# Minibinder design against an RTX toxin-activating lysine-acyltransferase

The target was the RTX toxin-activating lysine-acyltransferase from unclassified Roseateles, or possibly one domain of it.

Target sequence: MKGEADVNHRRANEDIGAMVRFAGARPSHGGTSLARFSHALSFAHGLGQTKVFYNGFGQCTGFVVWALLVPDVERRVIRTKRLELHDFEWNEGDSLWIIDFLTRPGSLRPALEYMRDELFKDYRTVSYGRNRNGELVFKRAGRDSKSAFWSSAGDPSREGT

Starting binder sequence: SEEIEEVGGAAWFPFGLAIQPILGLPDAEEKKRLVRITYEEVLEEAKEAGASEEALEALESLFEEVLEEIEAES

Structure prediction before any mutation:
Amino acid sequence: MKGEADVNHRRANEDIGAMVRFAGARPSHGGTSLARFSHALSFAHGLGQTKVFYNGFGQCTGFVVWALLVPDVERRVIRTKRLELHDFEWNEGDSLWIIDFLTRPGSLRPALEYMRDELFKDYRTVSYGRNRNGELVFKRAGRDSKSAFWSSAGDPSREGT
Amino acid sequence: SEEIEEVGGAAWFPFGLAIQPILGLPDAEEKKRLVRITYEEVLEEAKEAGASEEALEALESLFEEVLEEIEAES
């Protein structure tokens, strides 16, 4: 039956196009190789590891792209300060890494709430890079902290094993 | 030598991620302005969500660190 496959191809093209257009309008992505960026987005989208946020008018207001790394890949990324993944590395493990995240400021809170409560609710940590004067500085946040954004009333607590 | 820093979620995750597209802009004054706007939005959302005083202090410290980084590059 053509309906499901056709819808999936159209959804993929719509989402990838939205992410490319949204990122391309930002100076931070002005030097990005279109070929490499669109490939990474297409690959991550095929894994279900992208989320495009649309408002009620169907306009893209932001997106998030993530990977699930094994310790070896994580160590390489941190050591080299290069958040560049081979295709097979995007979902080998369980360590959540935000690869790219853009929003309009007014859409930030809904995106973060969705990430906290739905998209990443089963992950205990999230890692990402922040560009500091041309060099990536890596950060990791834990869900079991007393943070209001991560440690909402519904988050399971651990007292021991 | 230290490779990854662990931080509190509310103070680190929402603000640090939200400013990524801002830090790529060429103009230091525009960057500082947009970073401040973003900080104020995250602060209000953190307060509404019941963030602890410690989390709010960590958010403010990160905000100040980012402003200093922008100044240093200009």

All structures and binding outcomes described here were computed, not measured.

## Helix 1 and the target's strands

The first mutant changed E to Y at position 5, L to M at position 17 and Q to L at position 20. The model said these mutations weakened the interface. Neither the mutant nor the starting design could be placed reliably on the target, so contacts offered no explanation. The starting design remained the template for further mutation.

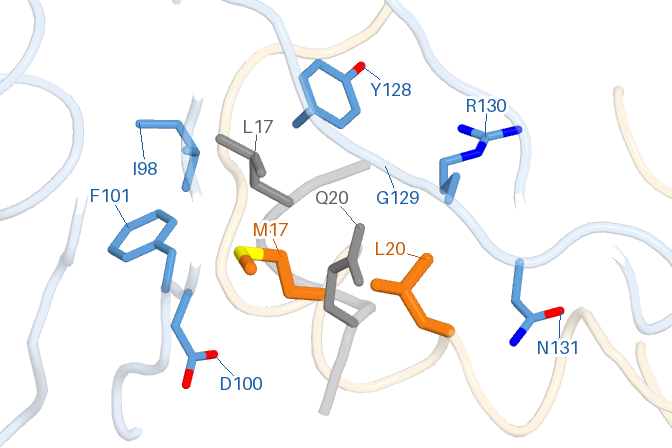
L to M at position 17 and Q to L at position 20 near target I98, F101 and Y128, with old side chains gray, new ones orange and target residues blue. Here and below, any dashes link polar atoms that lie close in one sampled model; only those that persist from model to model count as bonds in the text.

Changing G to D at position 16 and E to A at position 48 was predicted to improve binding. The binder now had a defined pose. Its D16, in helix 1, hydrogen-bonded to target Y128 and formed salt bridges with target R130 and K139, while its A48, in helix 2, made no lasting contact. An acid suits that basic stretch of strand, although the two mutations were not separated here. This mutant became the template.

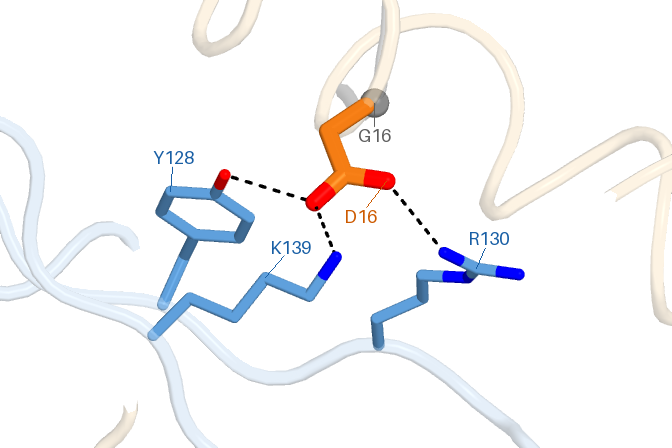
G to D at position 16, with target Y128, R130 and K139.

Once G to A at position 8, P to R at position 21 and A to S at position 49 were made, the predicted interaction was strengthened. Binder R21 kept the proline's contact with target L102 and added a salt bridge to target D100. Loop position 8 stayed clear of the target, and position 49 lost its contact with target A148. All three mutations were carried forward, with none individually credited.

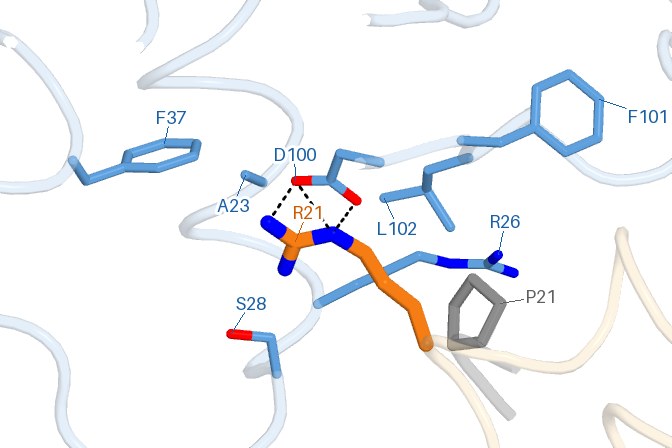
P to R at position 21, with target D100, F101 and L102.

## Helices 1 and 2 and the target's helices

Predicted binding stayed about level given S to Q at position 1, A to Q at position 10 and S to Q at position 49. The binder's first residue lost a backbone hydrogen bond to target K81, and position 10 lost its packing and backbone hydrogen bond with target A148. Binder Q49 gained a contact with target A153. The lost contacts may have been minor or offset by the new one. The template was kept.

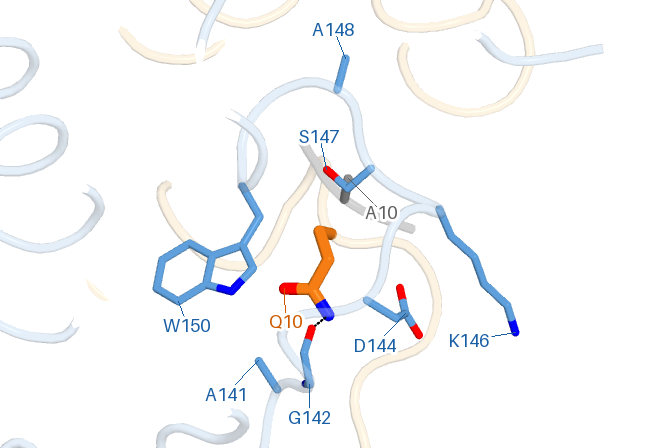
A to Q at position 10, with target S147, A148 and W150.

For A to E at position 48, the predicted change in binding was essentially none. The alanine had only grazed target R109, and the restored glutamate formed a salt bridge with it. Exposed ion pairs compete with water and often add little. The result also suggested that binder D16 had supplied the earlier gain. The template kept its alanine.

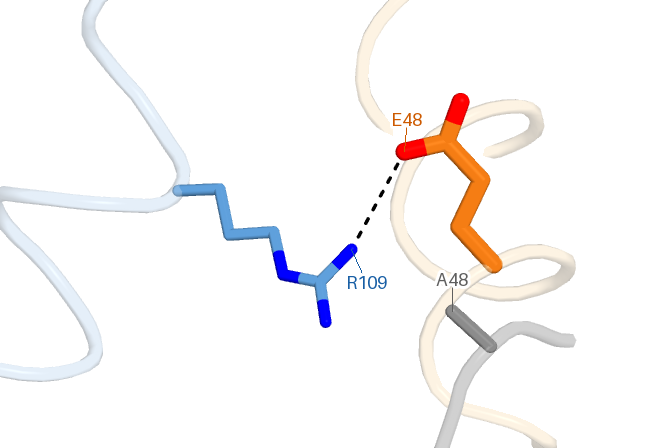
A to E at position 48, with target R109.

With L to Y at position 17 and A to V at position 18, modelled engagement was greatly reduced, and no reliable pose remained. Binder L17 had nestled against target I98, F101 and Y128, and binder A18 against target L108. Both replacements were bulkier and may have crowded a close hydrophobic fit. Neither was kept.

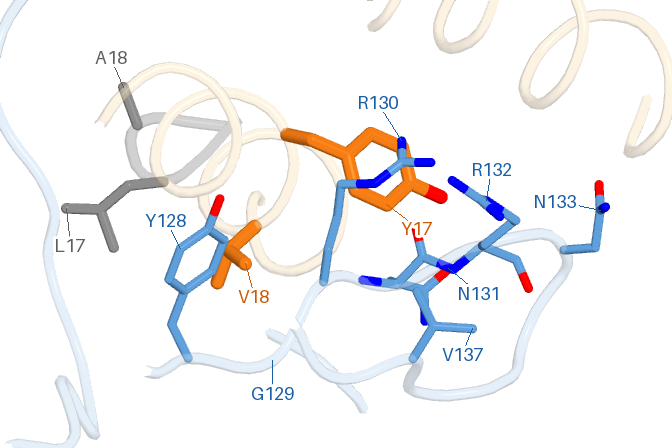
L to Y at position 17 and A to V at position 18, laid onto the template's pose, with target Y128, G129 and R130.

The model said that E to L at position 41 and E to Y at position 69 severely weakened the interface, leaving the binder's placement uncertain. Binder E41, in helix 2, had hydrogen-bonded to the backbone of target G106 and L108, where a loop enters a helix. A carboxylate suits the free amides at a helix start, which leucine cannot satisfy. Binder E69, in helix 3, had paired with target R130 and R132. Either loss could have mattered, and both glutamates stayed.

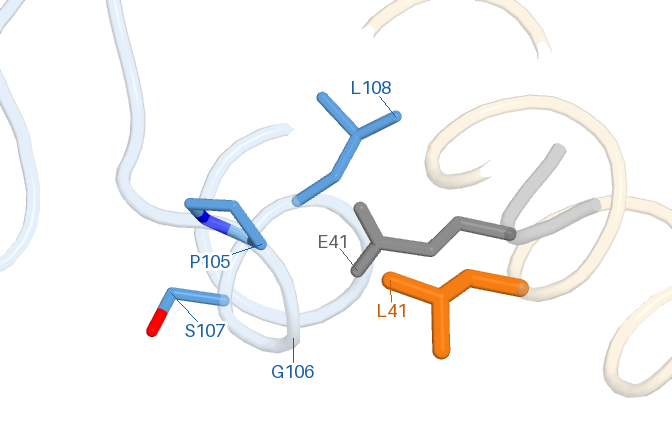
E to L at position 41, laid onto the template's pose, with target G106, S107 and L108.

## Charged and aromatic contacts along helix 1

Reverting D to G at position 16 and R to P at position 21 was predicted to impair binding. Glycine only brushed target Y128, giving up the hydrogen bond and the salt bridges to target R130 and K139. Proline lost the pairing with target D100, but still touched target L102 and made a backbone hydrogen bond to target S28. The pose shifted, and binder V7 came away from target R140. The template was unchanged.

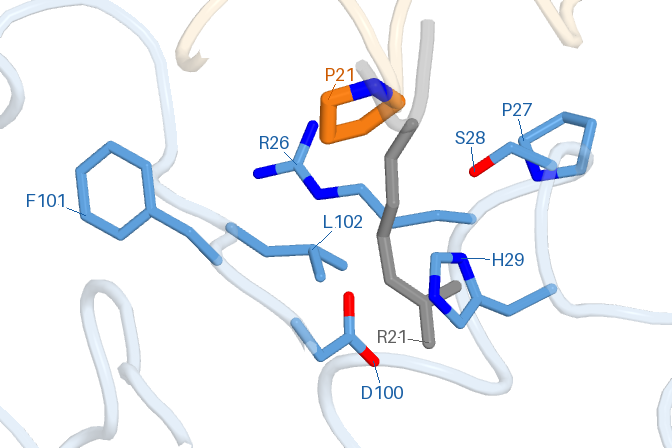
R to P at position 21, with target S28, D100 and L102.

Once P to F at position 14 and G to K at position 50 were made, the modelled interaction was strengthened. Binder F14 lay against target L112 and F149, as the proline had, and its larger ring plausibly filled this hydrophobic surface better. Loop position 50 went from skimming target G154 to no stable contact, though an indirect contribution was possible. Binder W12 also replaced binder D16 in packing against target K139. Both mutations entered the template.

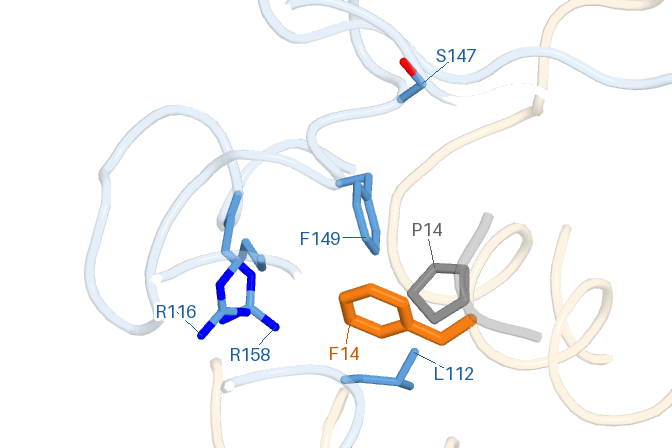
P to F at position 14, with target L112, R116 and F149.

Predicted binding dropped sharply given F to M at position 13 and E to R at position 45, and the model could no longer settle on a pose. Binder F13 had covered target V126, Y128 and A141, a strand surface suited to a flat ring. Binder E45 had formed a salt bridge with target R109. Arginine there might have eased repulsion from target E113, but would have faced another positive charge. The mutant was discarded.

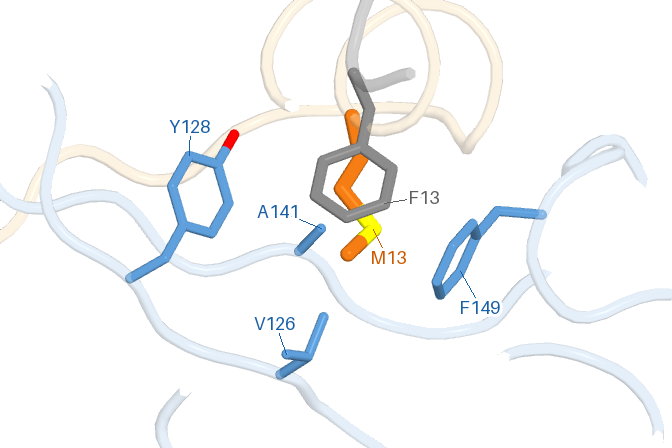
F to M at position 13, with target V126, Y128, A141 and F149.

For D to G at position 16 and R to P at position 21, now on the template carrying F14, the predicted direction was downward. The binder again lost its polar links to target Y128, R130, K139 and D100. In the shifted pose, binder E6 reached target R140 and binder F13 gained contacts with target Y128 and K139, while binder V7 left target A141. The gains apparently did not compensate, and the template stood.

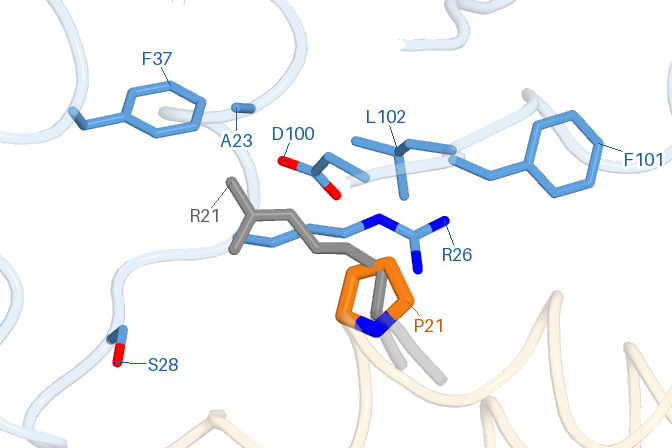
R to P at position 21, with target S28, D100 and L102.

## The rim and center of the interface

With E to Q at position 6, V to W at position 42 and E to Q at position 54, predicted engagement fell far below the template's, with no dependable pose. Binder E6 and V42 had only skimmed target R140 and L108, respectively, and binder E54 had no lasting contact. Those contacts did not explain the loss, though tryptophan may have been too large for position 42. None of the mutations was retained.

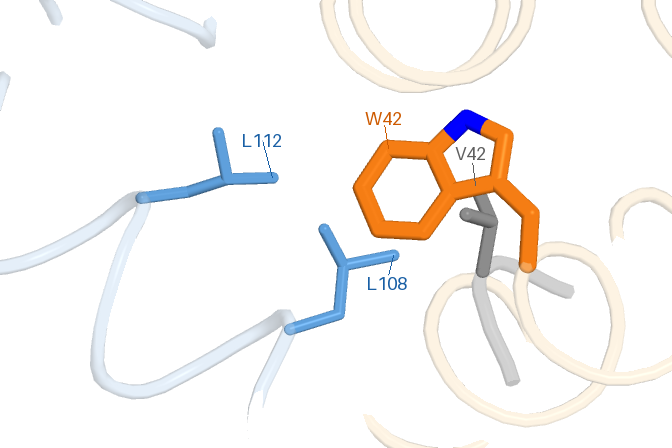
V to W at position 42, with target L108 and L112.

The model said that D to N at position 16 and L to E at position 17 greatly weakened the interface, and it found no convincing placement. Asparagine removed the charge that had paired with target R130 and K139. Glutamate put a charge where leucine had met target I98, F101 and Y128, and burying it would probably have been costly. The template was retained.

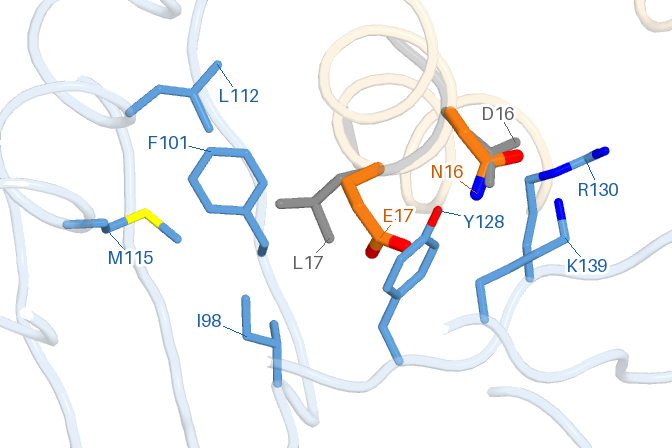
D to N at position 16 and L to E at position 17, laid onto the template's pose, with target I98, F101, Y128, R130 and K139.

Changing G to M at position 9 and L to V at position 62 was expected to impair binding severely, and the pose became unreliable. Binder G9 had lightly touched target S147, and binder L62 target R130, too little to account for the result. The loop before helix 1 may have needed glycine's flexibility, or valine may have disturbed helix 3. Both mutations were dropped.

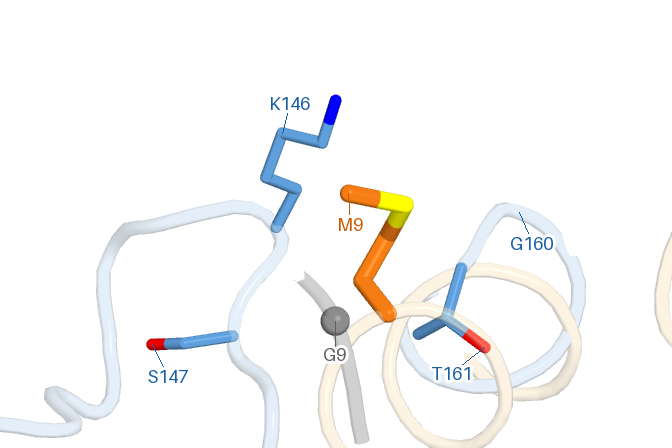
G to M at position 9, laid onto the template's pose, with target K146 and S147.

Once F to M at position 14 and A to L at position 55 were made, the predicted interaction was badly undermined. Methionine lost the ring's packing against target L112 and F149 and merely grazed target L108. Position 55, previously clear of the target, brushed target E159. The binder shifted, bringing its Q20 to target G129 and its E73 to target N133, but breaking the salt bridge from its E65 to target R132. This fitted an anchoring role for binder F14 without isolating it. The template stayed.

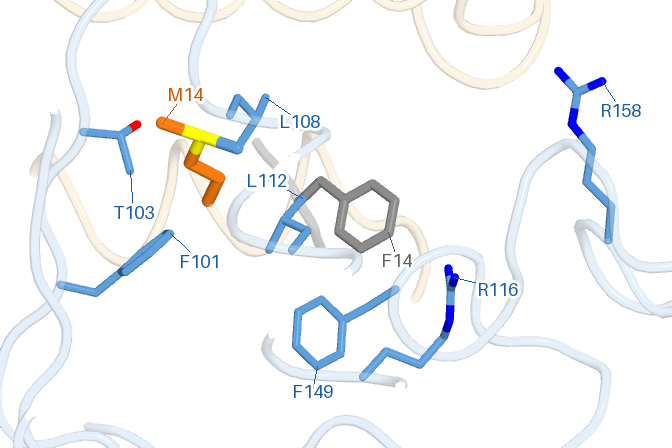
F to M at position 14, with target L108, L112 and F149.

## The N-terminal loop and the flanks of helix 1

Modelled binding dropped steeply given V to Q at position 7, F to V at position 13 and D to I at position 16, leaving no trustworthy pose. Binder V7 had rested on target A141 and made a backbone hydrogen bond with target R140. The mutations at positions 13 and 16 removed the ring and the acid that met target Y128 and its neighbors. Several features of the strand contact were thus altered together, and the mutant was set aside.

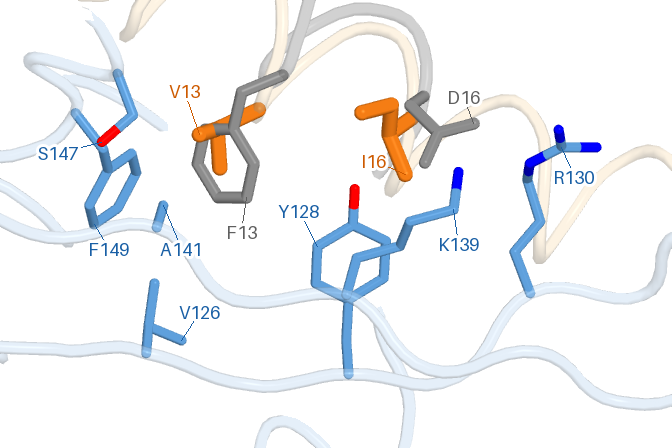
F to V at position 13 and D to I at position 16, laid onto the template's pose, with target V126, Y128, R130 and K139.

For G to A at position 9, L to Y at position 23 and E to L at position 65, the predicted direction was sharply downward, with the pose unresolved. Binder G9 and L23 had made only glancing contact with target S147 and N131, respectively, while binder E65 had paired with target R132. Both mutants that replaced G9 thus fared badly, but each carried other changes. The template was kept.

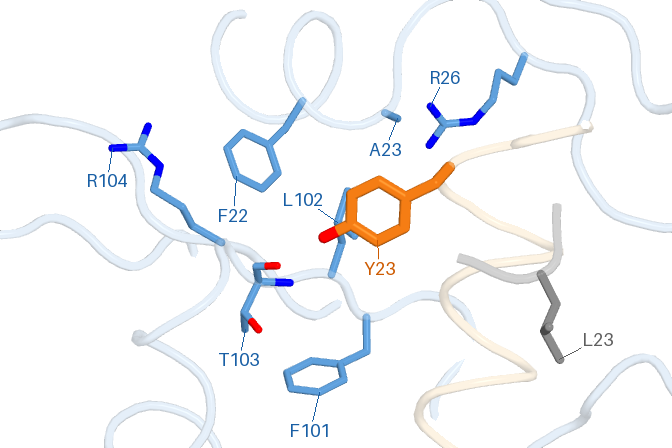
L to Y at position 23, laid onto the template's pose, with target F22, R26 and L102.

With E to T at position 5, predicted engagement was reduced. Threonine preserved this loop residue's backbone hydrogen bonds to target F138 and R140, but lost the packing and salt bridge with target K139. This single mutation suggested that the long acidic side chain added something beyond backbone pairing. Binder E5 stayed.

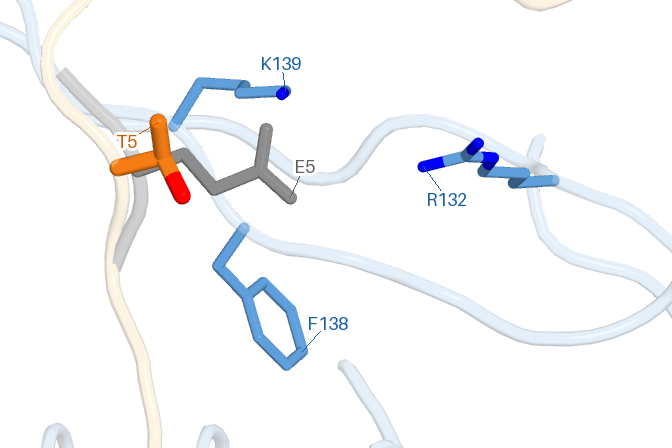
E to T at position 5, with target R132, F138 and K139.

The model said that R to P at position 21 greatly strengthened the interface. Proline kept the contact with target L102 and gave up the salt bridge to target D100. As the pose shifted, binder A10 gained a backbone hydrogen bond to target S147, and binder F13 gained packing against target S127 and K139. Binder D16 lost packing with target Y128 and R130 but kept polar bonds to both, and binder L25 left target R26.

The compact proline may have let helix 1 seat better. Since this template had fared worse when the same reversion came with G16, losing the aspartate was the likely cause of that decline. Binder R21 may likewise have been a passenger when first adopted. The proline was carried forward.

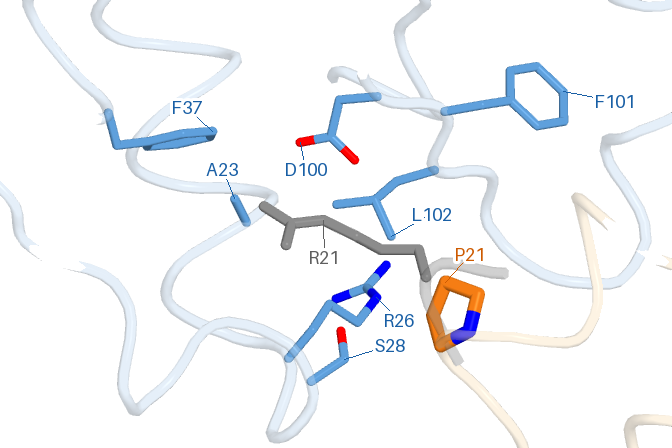
R to P at position 21, with target S28, D100 and L102.

## What the predictions favor on this target

That last mutant was the best overall, with a confidently modelled interface and predicted binding far above the start. It differed from the starting binder by A8, F14, D16, A48, S49 and K50.

Final binder sequence: SEEIEEVAGAAWFFFDLAIQPILGLPDAEEKKRLVRITYEEVLEEAKASKASEEALEALESLFEEVLEEIEAES

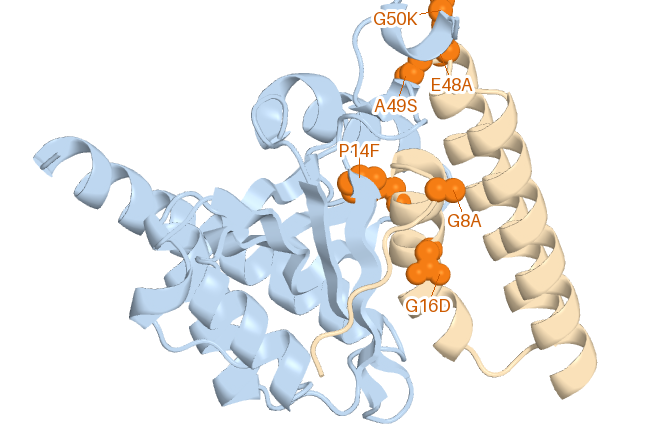
The whole final complex, with the target pale blue, the binder pale orange and side chains that differ from the start as orange spheres.

The predictions favored a hydrophobic face on helix 1. Binder F13 covered target V126, Y128 and A141, binder F14 met target L112, M115, F149 and W150, and binder L17 met target I98 and F101. Small residues sat alongside, with binder A18 against target L108 and binder P21 against target L102. The N-terminal loop extended the interface through hydrophobic I4 and V7 and through backbone pairing with target F138 and R140.

Around this center, the predictions favored acids: binder E5 for target K139, binder D16 for target Y128 and R130, binder E41 for the backbone at target G106, L108 and R109, and binder E45 for target R109 and R116. The evidence was most direct for binder E5, D16 and P21, since the other central positions were changed only in combination or left untested.

The predictions argued against removing those acids, replacing either phenylalanine, putting charge or extra bulk at binder position 17 and, more tentatively, replacing binder G9. They also did not reward every salt bridge: the one from binder position 48 added nothing evident, and the design fared far better with proline at position 21 than with an arginine paired to target D100.